# Tuning a minibinder against a helix-turn-helix regulator

The surface this binder covers is mostly helical, a patch of hydrophobic side chains bordered by polar groups and exposed backbone. It belongs to a helix-turn-helix transcriptional regulator from Pseudomonadota, possibly a single domain of the full protein.

Target sequence: MRHITSSQGRVAQVGRAIAWIGKNFRDRFSIEQLAAEIGMSSSSLHEHFRAVTAITPVQFQKQLRLQNARSLMLVEDIDVTTAALRVGYESSSQFSREYRRHFGEPPARDIGAIVESGVCGVGMRQEKAVAIEGECCFSR

Starting minibinder, 83 residues: MSAAEALIFFFRLSAEGGEPSPEDRERFARGAEEALERAKASPSPDAERKRAALERLLRMLREGRSAEDILGFLMPAQDVLLQ

Predicted structure:
Amino acid sequence: MRHITSSQGRVAQVGRAIAWIGKNFRDRFSIEQLAAEIGMSSSSLHEHFRAVTAITPVQFQKQLRLQNARSLMLVEDIDVTTAALRVGYESSSQFSREYRRHFGEPPARDIGAIVESGVCGVGMRQEKAVAIEGECCFSR
Amino acid sequence: MSAAEALIFFFRLSAEGGEPSPEDRERFARGAEEALERAKASPSPDAERKRAALERLLRMLREGRSAEDILGFLMPAQDVLLQ
């Protein structure tokens, strides 16, 4: 069922784009490069990606970088500057601004609140507890 | 059902402020169970990480976690899950 009708084919094409971004989000890439990798024209990729995800590939990459950085800071206890660099930001100040825009809090404050409330795991907000429990406490 | 389809679904749902139905949760749980069986057939260290990620996804779906929580897990885990 791999190469099916236009609707299912569109979801599959965008899925390949997402997978490629997942492997390459730390590095800068162009829409032309991504489109070539998945066998689409740049205009079709942009149109289909937006139709399926509601955002552009660049916006998706940005969200992926921010979510990965948050996970790194929570799980590996690394500082803000190190997390920003690891996910491909060249500037920790730019990272912090984009992080706050997306999550509502600056990185240090967001992580600090999560760690203080979630260290024991009991009574914390479910979304924060799951991130900590799944990565730190129960996988091993 | 593929990990990419799950990611897209929860991405859109979270952006709309919505939550998955019980039927959606069961559908994705079934897909995760199938992927777990495939991962057990592979002997690689990548398969071990994939199994752990899938088990956590299953737990989140069964516990009734929000779309936002599930997405917050899926996005960092996609490198492992979309292999």

The binder docks through its first and fourth helices. On helix 1, Ile8 rests against the target's Ile18 and Val52, with Phe11 and Arg12 extending the binding face. On helix 4, Met75 nestles among the target's Phe60, Gln63, Leu64 and Gln67.

All structures and binding outcomes here are predictions, with no experimental measurements behind them. Each step mutates the parent, meaning the best binder so far, and only improvements carry forward.

## 1. Q83Y

The binder's last residue, Gln83, grazes target Lys23. With Q83Y, affinity will probably decrease. The variant cannot be placed reliably on the target, and so faint an original contact does little to explain why.

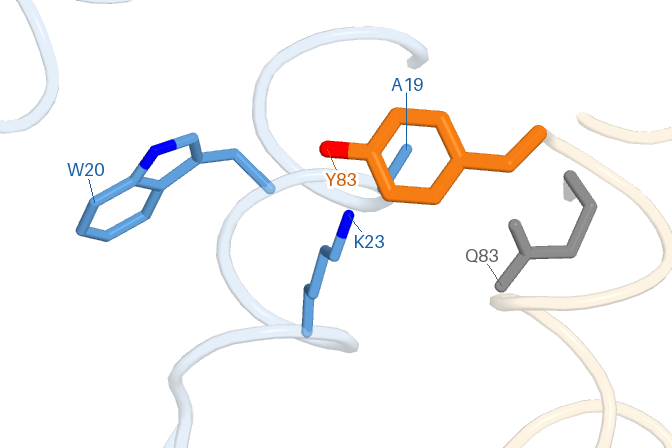
Q83Y near target Ala19, Trp20 and Lys23, with the old side chain gray, the new one orange and target residues blue. These views use one predicted model apiece and draw its polar contacts as dashes; only those that persist from model to model count as bonds in the text.

## 2. R65Q/G72H

Arg65, in a binder loop, brushes target Glu127, while Gly72 on helix 4 just reaches target Gln67. The variant's engagement likely fades sharply. No dependable binding mode emerges. Histidine may crowd a space that glycine leaves open, but the lost arginine could also matter.

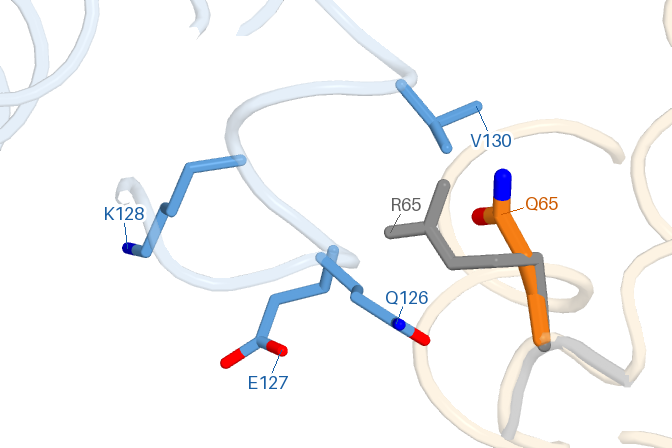
R65Q, overlaid on the parent's pose, with target Gln126, Glu127, Lys128 and Val130.

## 3. D69N

Asp69 on helix 4 has no regular partner on the target. Set against the parent, the variant's predicted affinity comes out about even, so Asp69 stays. The binder shifts, Asn69 skims target Phe138 and Ser139, and binder Ala4 leaves target Gly15. The charge here seems to matter little.

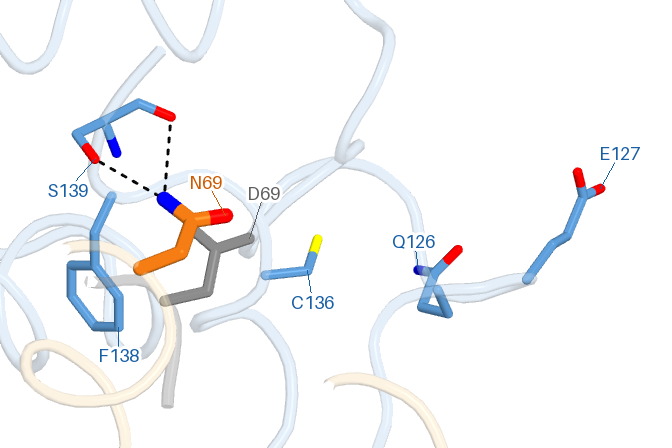
D69N with target Glu127, Phe138 and Ser139.

## 4. L7Y/D79P

Leu7 on helix 1 lightly touches target Ile18 and Phe60, and Asp79 on helix 4 grazes target Gly22. Under L7Y/D79P, computed affinity goes down steeply. The docking becomes uncertain. Proline lacks the backbone hydrogen a helix relies on, and tyrosine may be too bulky, so either could be responsible.

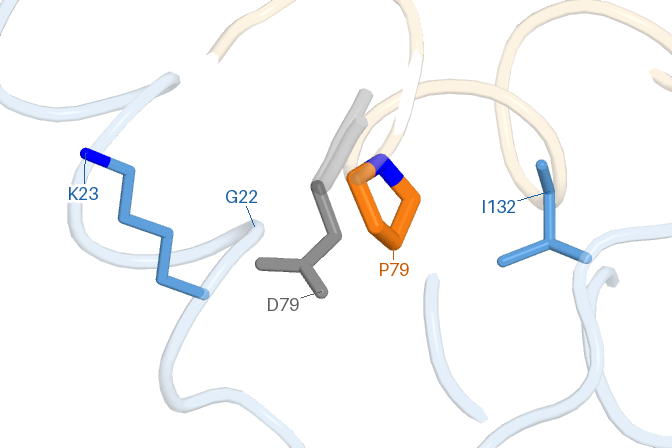
D79P with target Gly22, Lys23 and Ile132.

## 5. R12I/L82M

Binder Arg12 hydrogen-bonds to the backbone of target Ala51 and Val52 and lies against Val52 and Thr53. Leu82 on helix 4 covers target Ile18 and Ala19. It would seem that R12I/L82M leaves predicted affinity lower. No clear placement is found. Isoleucine cannot make arginine's side-chain hydrogen bonds, a plausible cost, though methionine's share is unknown.

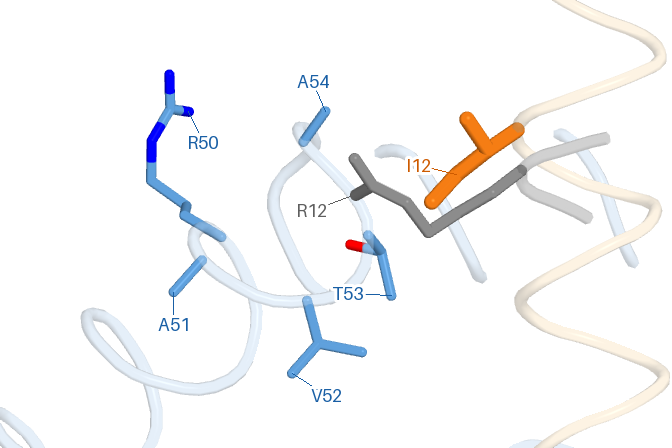
R12I beside the target stretch from Arg50 to Ala54.

## 6. R12S

This mutation changes only Arg12, with its bonds to the backbone of target Ala51 and Val52. With R12S, affinity is expected to decrease greatly. The complex is again poorly defined. Serine is probably too short to reach that backbone, and, like isoleucine, it lacks the positive charge that suits carbonyls near a helix end.

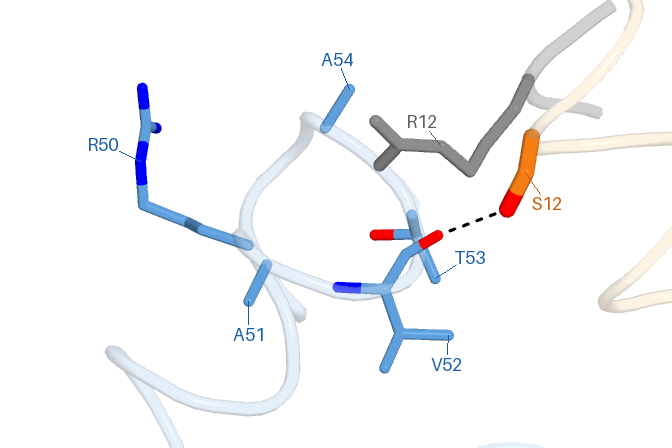
R12S with target Ala51, Val52 and Thr53.

## 7. L7M/P76V

Binder Leu7 only skims target Ile18 and Phe60, while Pro76 on helix 4 sits against target Gln67, Asn68 and Ser71. The variant's modelled affinity comes out ahead of the parent's, and both mutations carry forward.

Met7 now presses against target Ile18 and Phe60, and Val76 meets target Gln67, Ser71 and Ile132. As the binder shifts, its Phe11 leaves target Thr53, its Met75 backbone hydrogen-bonds to target Asn68, and its Gln78 bonds to the backbone of target Gly22. Flexible methionine may fit the hydrophobic patch better, and removing proline may relax helix 4, but the effects cannot be separated.

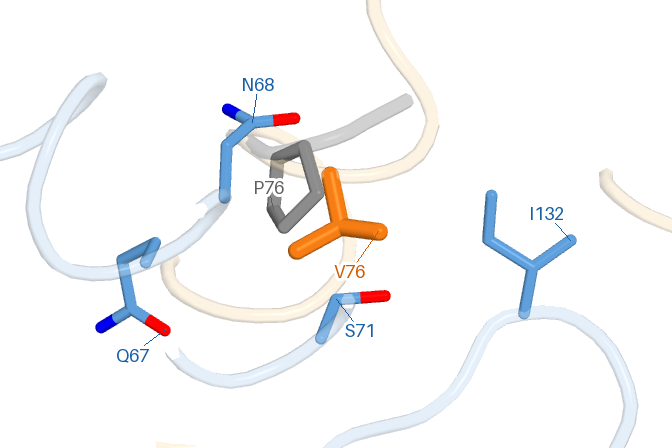
P76V with target Gln67, Asn68, Ser71 and Ile132.

## 8. F11Y/F73G

Binder Phe11 leans on target Ile55, Phe60 and Gln63, and Phe73 on helix 4 brushes target Ala131 and Ile132. This variant's predicted engagement fades badly. It finds no convincing position. Tyrosine's hydroxyl may be hard to accommodate, or glycine may destabilize helix 4.

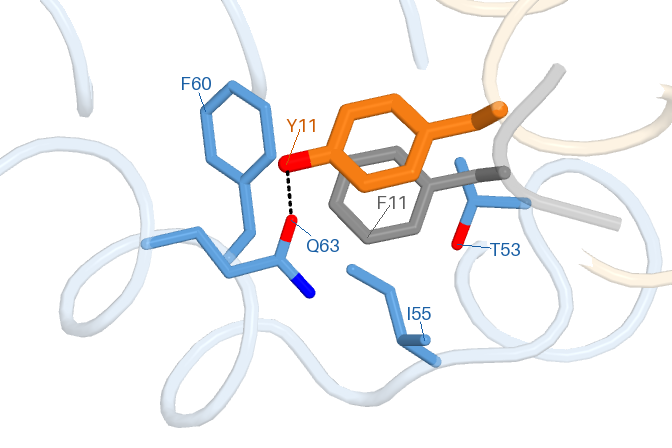
F11Y with target Thr53, Ile55, Phe60 and Gln63.

## 9. D79E

In the current parent, Asp79 makes no lasting target contact. D79E appears to leave predicted affinity higher, and it is kept. Glu79 forms a salt bridge with target Arg26, while the binder shifts and its Arg12 slips off target Thr53. One extra methylene probably brings the same negative charge within easier reach of Arg26.

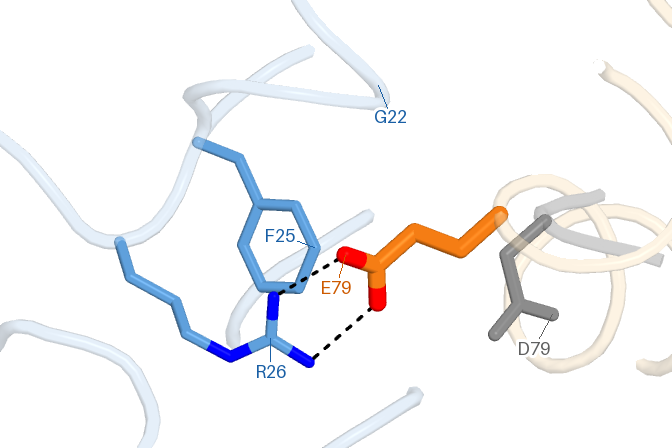
D79E with target Gly22, Phe25 and Arg26.

## 10. A53L/E63A/A77L

On helix 3, Ala53 grazes target Ile132 and Glu63 has no stable target partner. Ala77 on helix 4 rests against that same isoleucine. Under A53L/E63A/A77L, computed affinity drops a long way. None of the new residues holds a target contact, and binder Ala4 loses target Gly15. The larger leucines may disturb how the binder's helices fit together.

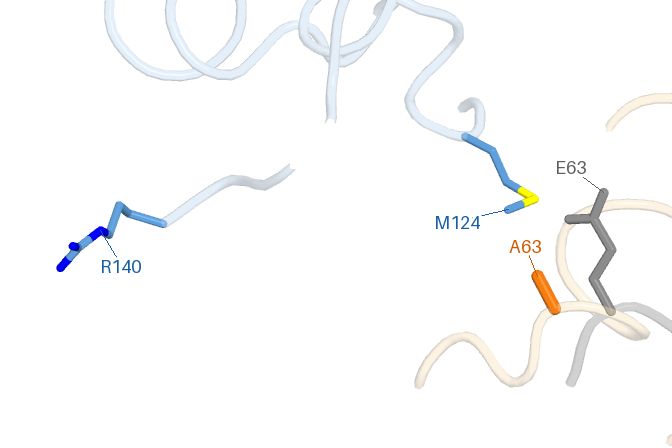
E63A with target Met124 and Arg140.

## 11. A15L

Ala15 on helix 1 just reaches target Ala54. With A15L, affinity will probably decrease. Leu15 makes only glancing contact with target Thr53 and Ile55, and binder Arg12 regains Thr53. These contacts do not explain the decline.

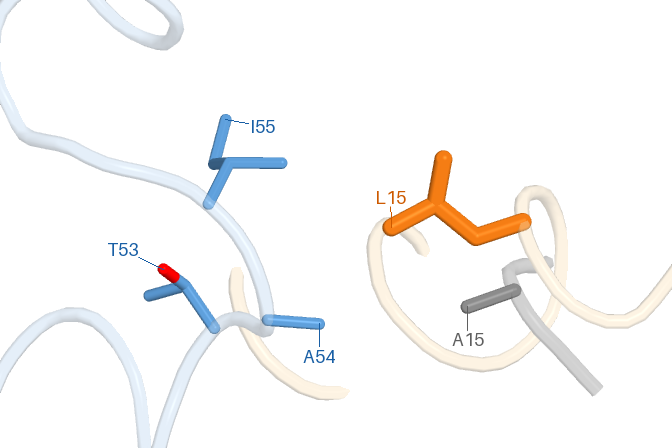
A15L with target Thr53, Ala54 and Ile55.

## 12. I8L/D69A/E79D

Binder Ile8 sits against target Ile18 and Val52, binder Asp69 has no firm target contact, and binder Glu79 pairs with target Arg26. The variant's engagement likely fades a great deal. In a shifted pose, Leu8 keeps the same partners and Ala69 meets target Phe138, but Asp79 only brushes target Gly22 and Arg26. The lost salt bridge is a reasonable suspect given step 9, though the other mutations may contribute.

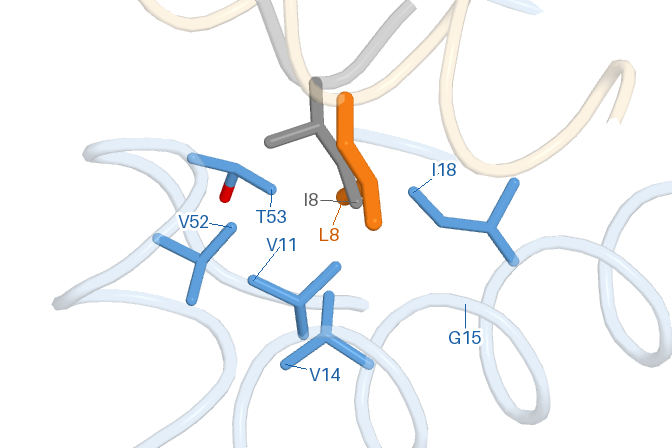
I8L with target Val14, Ile18 and Val52.

## 13. S44E/E68R/L71N

Ser44 lies in a binder loop, Glu68 and Leu71 lie on helix 4, and none consistently touches the target. Against the parent, predicted affinity comes out ahead, so all three mutations are kept.

The new residues make no steady contacts either. Elsewhere, binder Met7 firms up against target Ile18 as binder Ala4 lets go of it, and binder Arg12 returns to target Thr53. The benefit may be indirect, and its source is unclear.

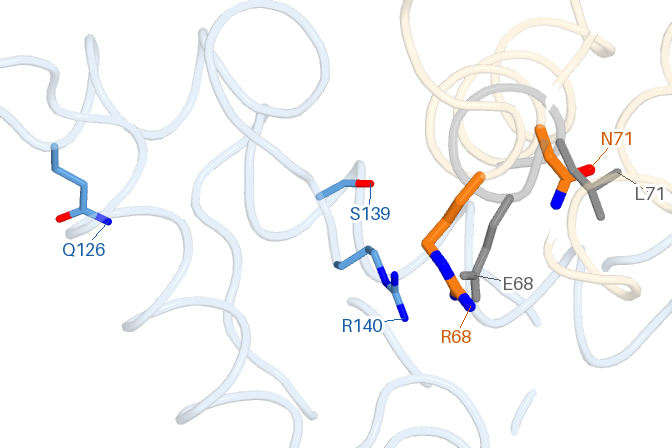
E68R/L71N with target Gln126, Ser139 and Arg140.

## 14. F73Y

Binder Phe73 now has no persistent target contact. Under F73Y, modelled affinity holds roughly steady, and the parent is unchanged. Tyr73 merely skims target Phe138, suggesting that a hydroxyl is tolerated here but adds little.

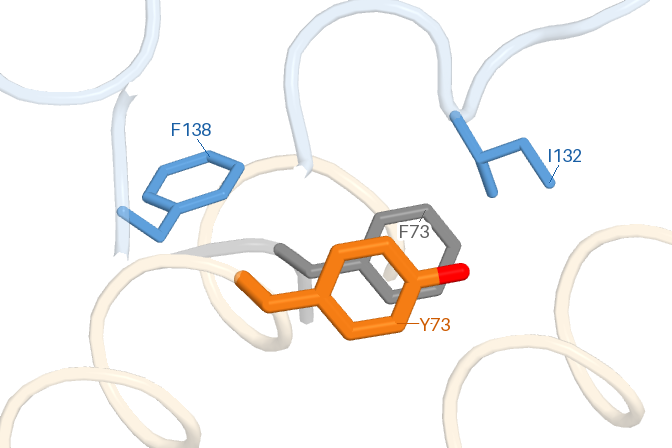
F73Y with target Ile132 and Phe138.

## 15. G72L/Q78Y/E79D

Along helix 4, Gly72 grazes target Gln67 and Glu79 pairs with target Arg26. Binder Gln78 lies against target Gly22 and Leu64, hydrogen-bonding to the glycine's backbone. It would seem that these mutations leave predicted affinity far lower.

Leu72 meets target Gln67 and Phe138. Tyr78 covers target Ile18, Ala19 and Gly22 and bonds to the Ala19 backbone. Asp79 keeps the salt bridge this time, so aspartate can reach. However, binder Met75 loses target Phe60, and binder Arg12 loses target Thr53. The bulkier side chains may gain their contacts at the expense of the central fit.

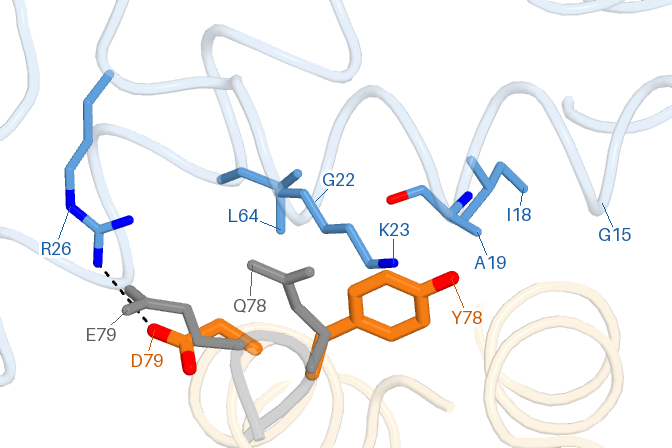
Q78Y/E79D with target Ile18, Ala19, Gly22, Arg26 and Leu64.

## 16. F11T

Binder Phe11 lies against target Thr53, Ile55, Phe60 and Gln63. With F11T, affinity is expected to increase, and the mutation is kept.

Thr11 retains target Ile55 and Phe60. The binder shifts, and its Arg12 no longer rests against target Val52, though the backbone bonds remain. Two residues from step 13 now make hydrogen bonds: Arg68 to the backbone of target His102, and Asn71 to target Gln63. Removing the ring may let helix 4 settle closer, which also fits the poor showing of the variant carrying the larger Tyr11.

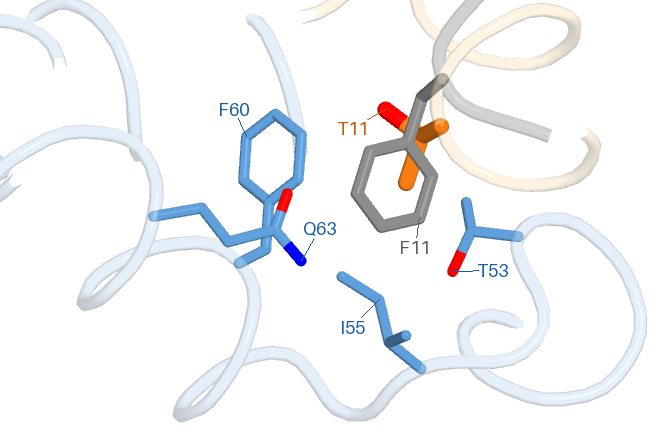
F11T with target Thr53, Ile55, Phe60 and Gln63.

## What this target wants

The best design carries L7M/F11T/S44E/E68R/L71N/P76V/D79E. It is predicted to bind far better than the start, with a confidently modelled interface.

Final sequence: MSAAEAMIFFTRLSAEGGEPSPEDRERFARGAEEALERAKASPEPDAERKRAALERLLRMLREGRSARDINGFLMVAQEVLLQ

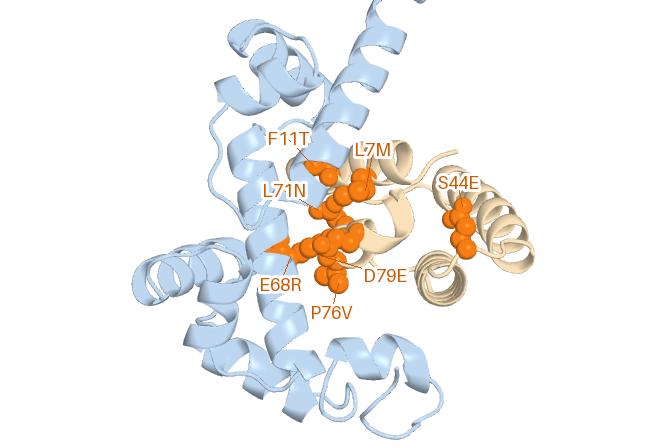
The final complex, with the target pale blue, the binder pale orange and side chains that differ from the start as orange spheres.

The predictions favor a hydrophobic center, with binder Met7, Ile8 and Met75 covering target Ile18, Val52, Phe60 and Leu64, flanked by binder Val76 and Leu82. At binder position 11, compact threonine is preferred to an aromatic ring.

Around that center, they favor polar side chains with enough reach: arginine at binder position 12 for the target backbone at Ala51 and Val52, and glutamate at 79 for target Arg26. Single mutations support both. Binder Arg68, Asn71 and Gln78 add hydrogen bonds, though none is tested alone.

The predictions argue against shortening Arg12, and against leucine at binder position 15 or tyrosine at 83. More tentatively, since the evidence comes from combined mutations, they favor keeping bulky replacements out of positions 72, 77 and 78, and new prolines or glycines out of helix 4.